Engineer: The target is an AraC family transcriptional regulator from Clostridiaceae, possibly just one domain of it.

Target sequence: MLKTARKMNQAINQERDMTTRQVIQQAKQYIMDNYQNPDLSVEMICRHLHMSPAYFSTMFKKETGQAYIAYLTEIRLNKAVELLNKTDDKTYVIASKVGYQEQNYFSYVFKKKFGVSPTKFRGAR

Starting minibinder sequence: SDYDVMPKIEKLVEPFANKFGVDALKAPEEMFRALQHSEDKRAGVMAVVRRFLARAPPSARAEAEELERRVDEVLRAAQ

Predicted starting complex, target first:
Amino acid sequence: MLKTARKMNQAINQERDMTTRQVIQQAKQYIMDNYQNPDLSVEMICRHLHMSPAYFSTMFKKETGQAYIAYLTEIRLNKAVELLNKTDDKTYVIASKVGYQEQNYFSYVFKKKFGVSPTKFRGAR
Amino acid sequence: SDYDVMPKIEKLVEPFANKFGVDALKAPEEMFRALQHSEDKRAGVMAVVRRFLARAPPSARAEAEELERRVDEVLRAAQ
């Protein structure tokens, strides 16, 4: 009796973990497809996934190890590095292309992650 | 400077946003814009913070009030 109940609980937990992992992969894909949108919101993500914002926030951090805003920032800044390396686009153009409305905020976030401004980053390569 | 204030505010806002599932994707950029452009920087940032907190569930009310107070303290200390 107890051993059968324990096996059933294990199977339920494994299925739940697989479904959770699949939903989080869908969230990552949605963020990847929409990171350029400066109006991207957790409401948009949760509407797409049919989830509550509180459940999404907790589950995303649990499954990925980082908050969703940090994940979005990482995607945007990695794309910004690509653009800095591959193009001569000015900083404000790059900020817009990766989803930031304000050049100065983009520079702030970029410098926080890389220790140098976007202009200095490009000059150092 | 604005670069010194933002990390302190973000350190307060991010845990609240994560705990209560409050949308924080745009709030940091809006707060930074208020610091850069508002004639009254404290009032401008606090308007953004209050708008962000207005979306919090009722269960977060006490923590939202505390967050508002702490952000205001950071802003006043920076003047």

Analyst: Every structure and outcome here reflects a prediction model's view of the interface, not a laboratory measurement.

Engineer: The first step changes the binder's Glu10 to Gln and Arg33 to Ile. Glu10, in helix 1, hydrogen-bonds to target Tyr108 and pairs with Lys112; Arg33, in helix 2, pairs with target Glu102. What happens?

Analyst: It ranks about level with the start, which remains the incumbent. Gln10 makes no lasting contact, while Ile33 still leans on Glu102. Neither salt bridge seems essential.

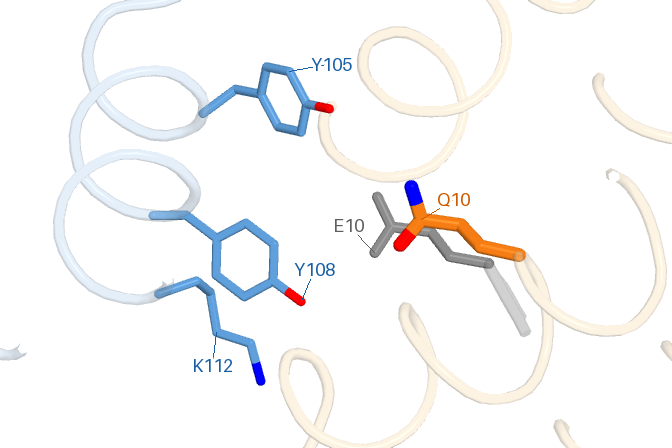
Glu10 to Gln near target Tyr105, Tyr108 and Lys112, with the old side chain gray, the new one orange and target residues blue. These views use one predicted model apiece and draw its polar contacts as dashes; the text follows the consensus of the predictions, so the two can differ.

Engineer: Next, in helix 2, Leu25 to Gln and Glu29 to Gln? Leu25 packs against target Leu40, Ser41, Tyr68, Ile69 and Leu72. Glu29 lies against target Tyr100 and Tyr105 and hydrogen-bonds to the backbone of Gln101 and Glu102.

Analyst: Predicted binding is essentially unchanged. Gln29 keeps only Tyr105, but Gln25 touches Ile69 and hydrogen-bonds to target Arg76 and the backbone of Pro38 and Leu40, perhaps compensating.

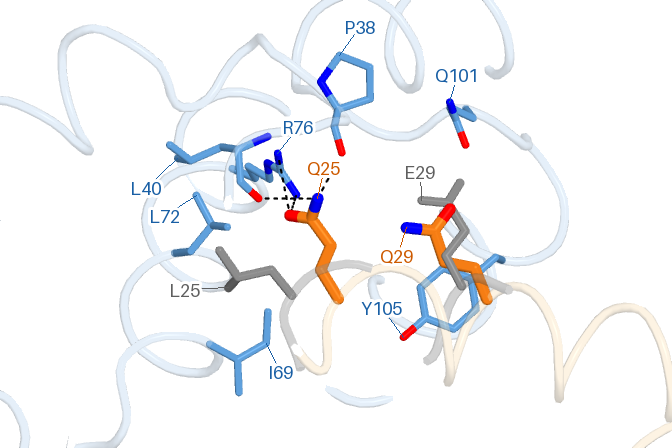
Leu25 to Gln and Glu29 to Gln, with target Pro38, Leu40, Ile69, Arg76 and Tyr105.

Engineer: What about Asp23 to Ile and Phe32 to Val? Asp23, in a loop, touches target Ser41 and hydrogen-bonds to Val42's backbone. Phe32, in helix 2, rests on target Asn104, Tyr105 and Tyr108.

Analyst: That ranks far worse, with no reliable placement of the binder. Valine may be too short for those tyrosines, and isoleucine's side chain cannot hydrogen-bond, but the effects can't be separated.

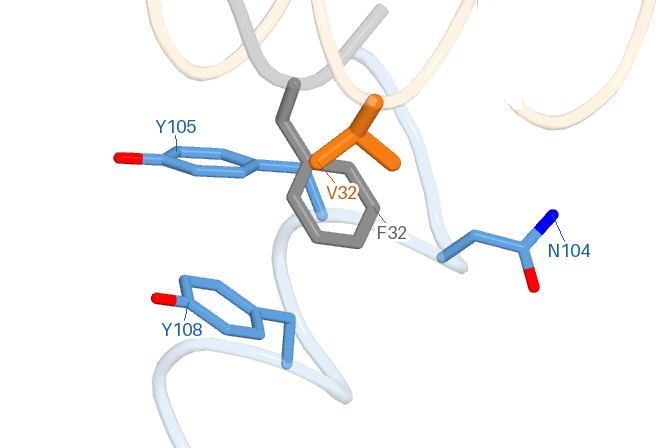
Phe32 to Val beside target Asn104, Tyr105 and Tyr108.

Engineer: Suppose Leu25 to Gln comes with Glu63 to Asp, in helix 4 and clear of the target?

Analyst: The ranking barely moves. Gln25 packs only against target Ile69, and Asp63 stays clear, so leucine's broad packing looks dispensable.

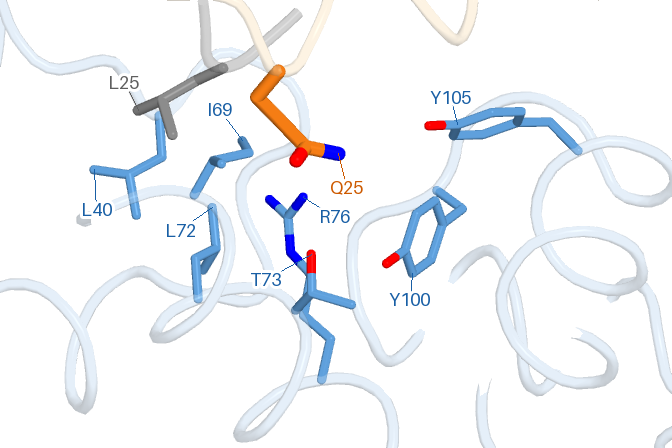
Leu25 to Gln near target Leu40, Ile69 and Leu72.

Engineer: And Phe20 to Arg with Ala24 to Lys? Phe20, in helix 1, grazes target Ala54; Ala24, in helix 2, grazes target Tyr68 and Ile69.

Analyst: The pair is predicted to weaken binding greatly. Arg20 still only brushes Ala54, Lys24 meets Ile69, and binder Glu10 loses target Tyr108. Long charged chains might disturb the binder's fold or seating, though the contacts don't settle it.

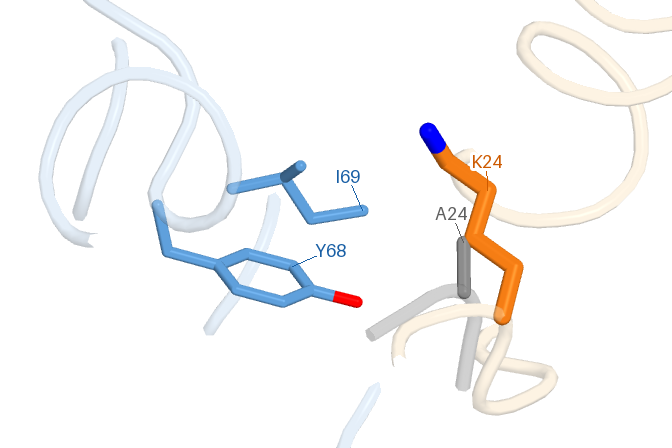
Ala24 to Lys beside target Tyr68 and Ile69.

Engineer: How do Asn18 to Trp and Val22 to Met fare? Asn18, in helix 1, skims the target around Ser57 and Lys61. Val22, in the loop, hydrogen-bonds through its backbone to target Tyr68.

Analyst: They score about even with the incumbent. Trp18 packs on Ser57 and Lys61 and bonds to Ser57's backbone, but binder positions 22 and 23 lose their hydrogen bonds. Gains and losses may cancel.

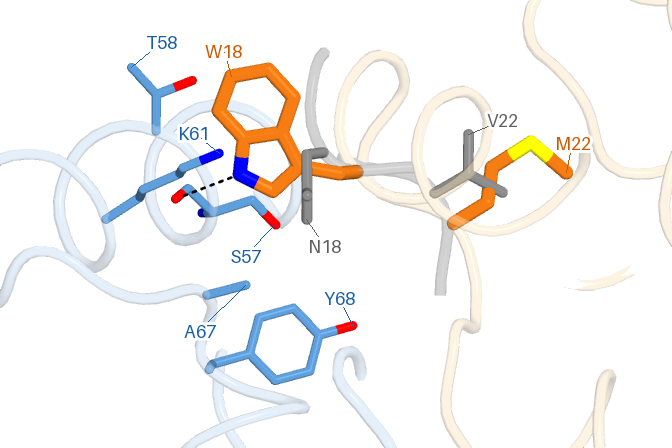
Asn18 to Trp and Val22 to Met, with target Ser57, Lys61 and Tyr68.

Engineer: Now Glu10 to Tyr and Phe32 to Met, where both original residues contact target Tyr108?

Analyst: Predicted binding is much weaker, and no dependable pose emerges. Changing two of Tyr108's partners together may undo the fit, though either could be responsible.

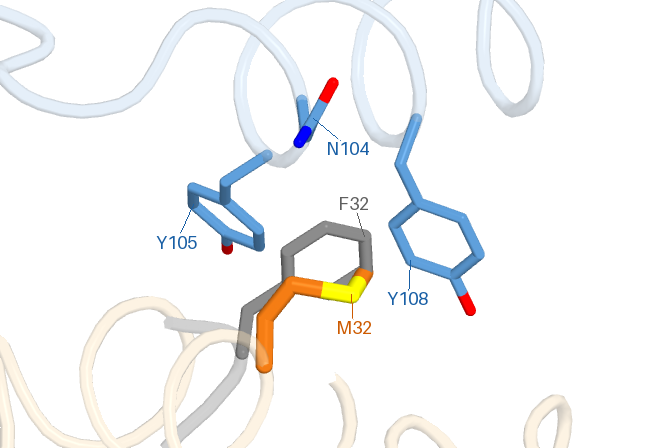
Phe32 to Met beside target Asn104, Tyr105 and Tyr108.

Engineer: Take Lys26 to Arg and Glu29 to Val. Lys26, in helix 2, forms a salt bridge with target Asp39, while Glu29 holds the target backbone at Gln101 and Glu102.

Analyst: This scores below the incumbent. Arg26 hardly reaches Asp39, and Val29 retains only target Tyr105. Losing both polar attachments plausibly explains it.

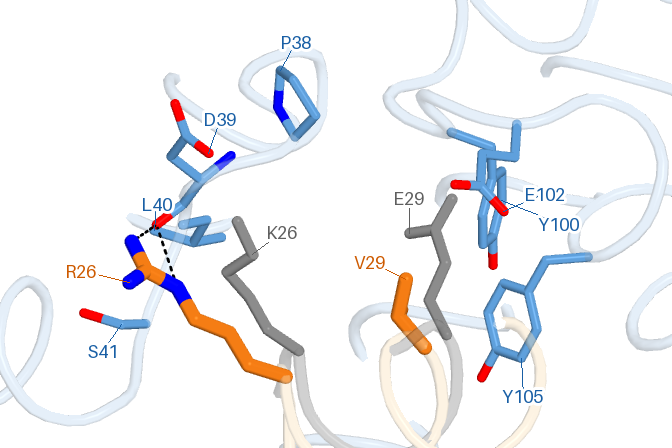
Lys26 to Arg and Glu29 to Val, with target Asp39, Glu102 and Tyr105.

Engineer: What if Asn18 to Trp, at that light contact near target Ser57, accompanies Glu29 to Phe, replacing the same backbone-binding glutamate?

Analyst: It ranks worse. Trp18 touches target Lys61; Phe29 packs on target Glu102 and Tyr105 without hydrogen bonds. Since Trp18 and Gln29 were each tolerated earlier, I suspect a nonpolar group suits position 29 poorly.

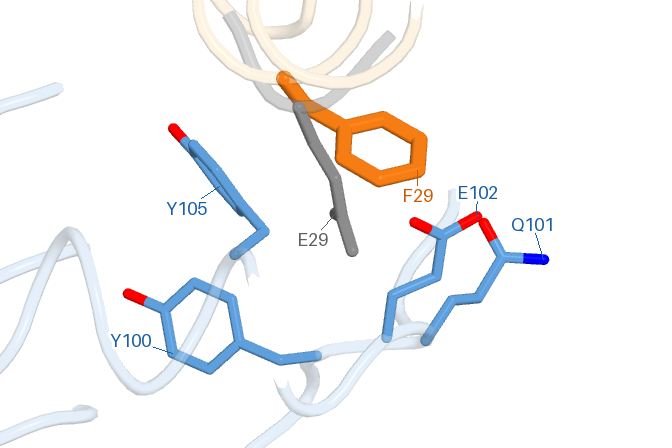
Glu29 to Phe among target Tyr100, Gln101, Glu102 and Tyr105.

Engineer: Then Asp23 to Val and Leu25 to Phe, changing the bond to target Val42 and the packing around target Ile69?

Analyst: There is no clear change in rank. Phe25 keeps all of leucine's partners, while Val23 merely brushes target Tyr68. Aspartate's hydrogen bond is apparently optional here.

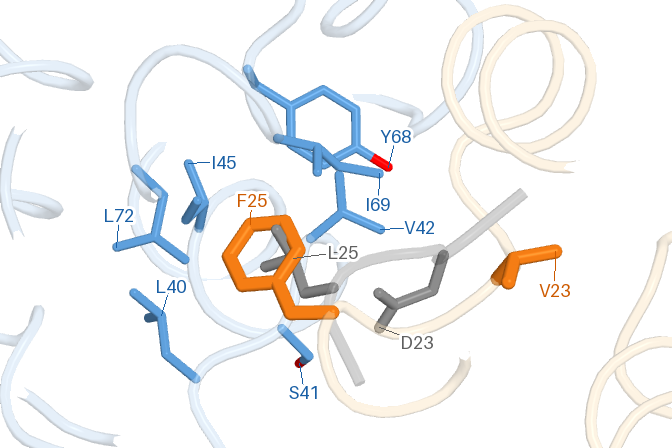
Asp23 to Val and Leu25 to Phe, with target Val42, Tyr68, Ile69 and Leu72.

Engineer: How about Pro28 to Phe and Gln36 to Asn, both in helix 2? Pro28 packs on target Tyr105, and Gln36 hydrogen-bonds to target Asn104.

Analyst: Together they are predicted to strengthen binding, giving a new incumbent. Phe28 stays on Tyr105, Asn36 has no persistent contact, and binder Leu25 leaves target Leu40 and Ser41. A ring may cover the tyrosine better, and removing proline may steady the helix, but neither substitution is isolated.

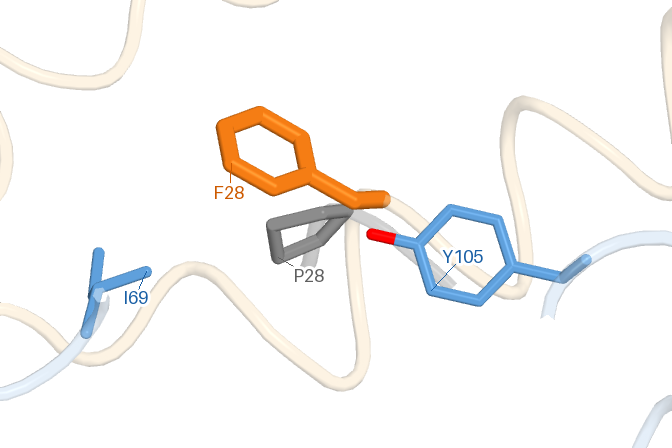
Pro28 to Phe beside target Ile69 and Tyr105.

Engineer: From there, Asp23 to Tyr and Glu29 to Tyr? Both acids bond to target backbone, though Asp23 also sits near the like charge of target Glu43.

Analyst: The design falls far below the incumbent, with no trustworthy pose. Two bulky rings may not fit where the acids approached the backbone so closely.

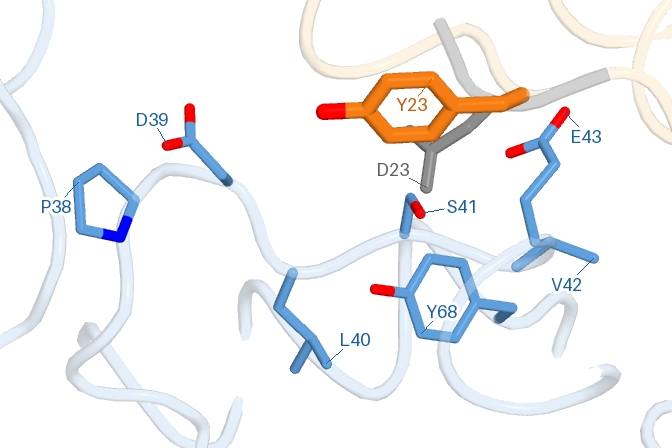
Asp23 to Tyr near target Ser41, Val42 and Glu43.

Engineer: Consider Pro7 to Ala and Glu30 to Gln. Pro7, in helix 1, packs on target Tyr108; Glu30, in helix 2, has no stable contact.

Analyst: Predicted binding is stronger, so both carry forward. Ala7's backbone hydrogen-bonds to Tyr108, and binder Glu10 gains a bond to target Tyr105. Replacing proline may let the helix settle against these tyrosines. Gln30 remains out of contact, but its lost charge could also matter.

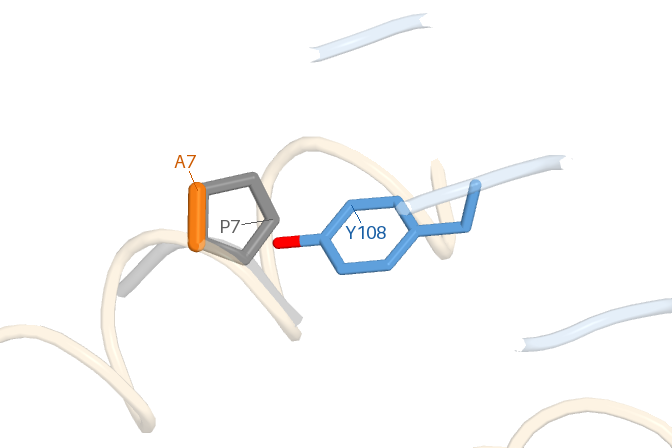
Pro7 to Ala beside target Tyr108.

Engineer: Next, Glu10 to Leu and Leu25 to Ala? Glu10 now bonds to target Tyr105, Tyr108 and Lys112, and Leu25 packs only on target Leu72.

Analyst: That ranks far worse. Leu10 keeps only packing on Tyr108, Ala25 touches target Ile69, and binder Tyr3, Met6 and Ala7 lose contacts. Helix 1 seems to loosen without a polar residue at 10, although Ala25 may contribute.

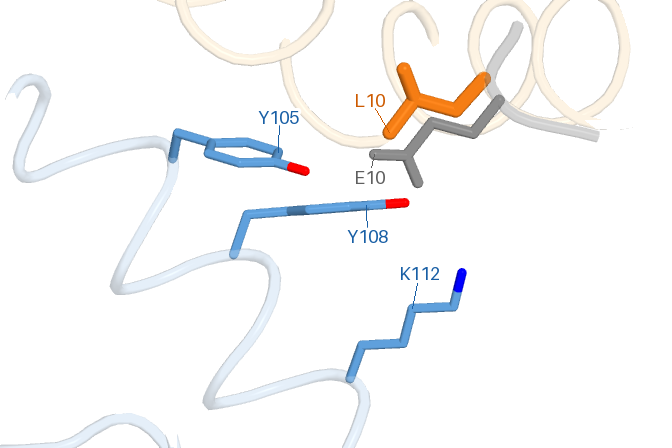
Glu10 to Leu near target Tyr105, Tyr108 and Lys112.

Engineer: And Phe32 to Leu with Arg33 to Tyr, replacing the ring against target Tyr105 and Tyr108 and the salt bridge to target Glu102?

Analyst: Predicted binding holds about steady. Leu32 preserves phenylalanine's contacts, and Tyr33 packs on Glu102. Position 32 apparently needs suitable hydrophobic shape more than aromaticity.

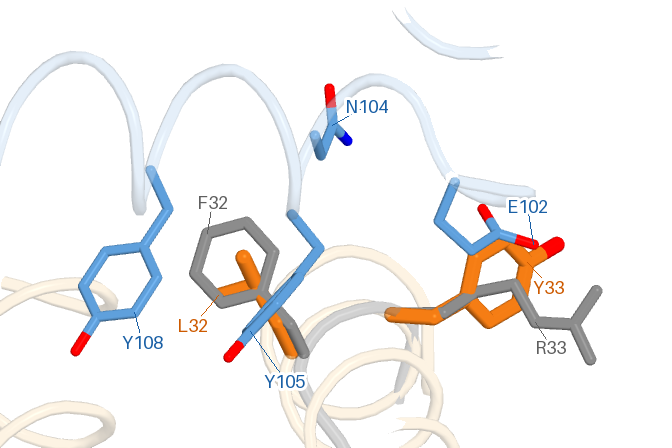
Phe32 to Leu and Arg33 to Tyr, with target Glu102, Asn104, Tyr105 and Tyr108.

Engineer: What of Asn18 to Gln and Leu25 to Ser? Asn18 just grazes target Ser57 and Ala67, while Leu25 rests on target Leu72.

Analyst: This scores above the incumbent and replaces it. Gln18 hydrogen-bonds to Ser57's backbone and packs on Ser57 and target Lys61. Ser25 and binder Phe28 both meet target Ile69, while Glu10 loses its Tyr105 bond. Glutamine's reach and extra room for Phe28 may both help, though Trp18 and Ala25 made similar contacts in pairs that brought no gain.

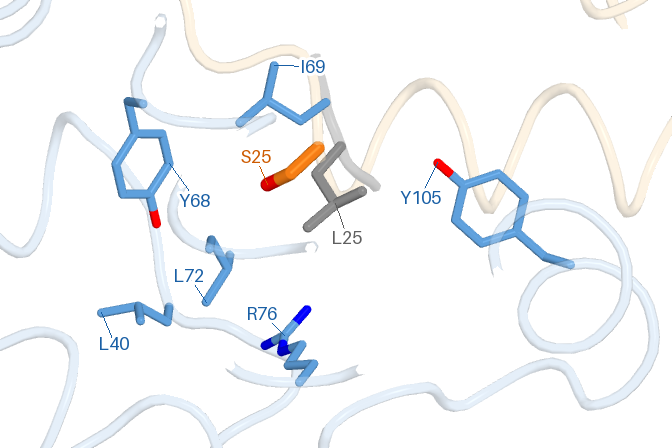
Leu25 to Ser near target Ile69, Leu72 and Tyr105.

Engineer: Then Ala47 to Arg in helix 3 and Glu63 to Asp in helix 4, where neither original residue engages the target?

Analyst: The rank is practically the same, probably because neither new residue engages it either. The incumbent stays.

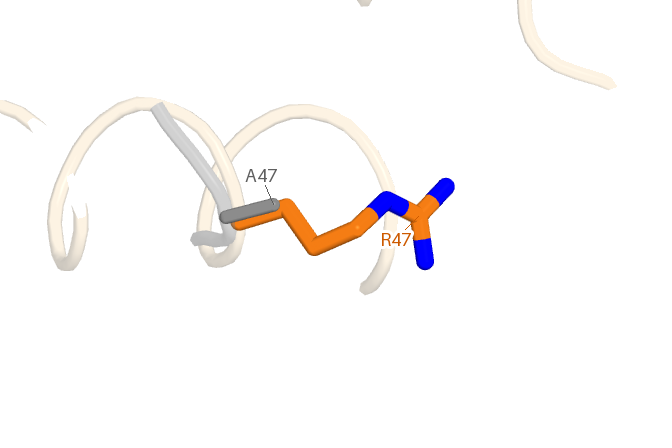
Ala47 to Arg, with no target residue close enough to draw.

Engineer: Which design is best overall?

Analyst: The one carrying Pro7 to Ala, Asn18 to Gln, Leu25 to Ser, Pro28 to Phe, Glu30 to Gln and Gln36 to Asn. It ranks far better than the start, with a confidently predicted interface in which Asn36 does bond to target Asn104, and binder Arg55 pairs with target Glu43.

Final sequence: SDYDVMAKIEKLVEPFAQKFGVDASKAFEQMFRALNHSEDKRAGVMAVVRRFLARAPPSARAEAEELERRVDEVLRAAQ

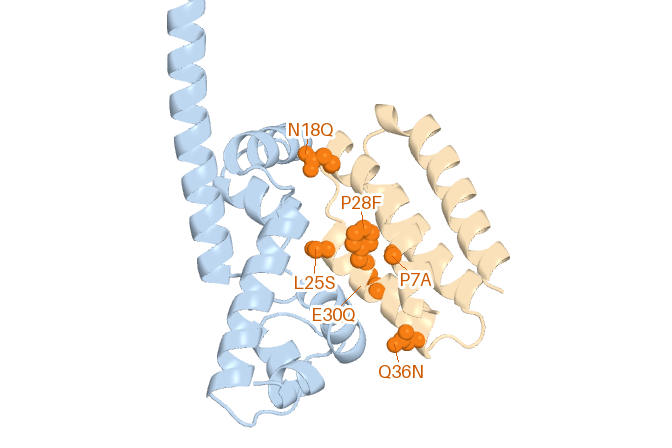
The final complex, with the target pale blue, the binder pale orange and side chains that differ from the start as orange spheres.

Engineer: So what does this target want from a binder?

Analyst: The predictions favor covering target Tyr105 and Tyr108 with binder Tyr3, Met6, Ala7, Phe28 and either Phe or Leu at 32. They favor Glu, or at least Gln, at binder positions 10 and 29, with Glu29 reaching the backbone of target Gln101 and Glu102. The best design also sets Gln18 against target Ser57, Asp23 against Val42 and Lys26 against Asp39. Binder positions 25 and 33 are permissive, with serine at 25 accompanying Phe28.

Substitutions to avoid, judging only from pairs, are rings or nonpolar side chains at 10 and 29, Val or Met at 32, Ile or Tyr at 23, and Arg20 together with Lys24.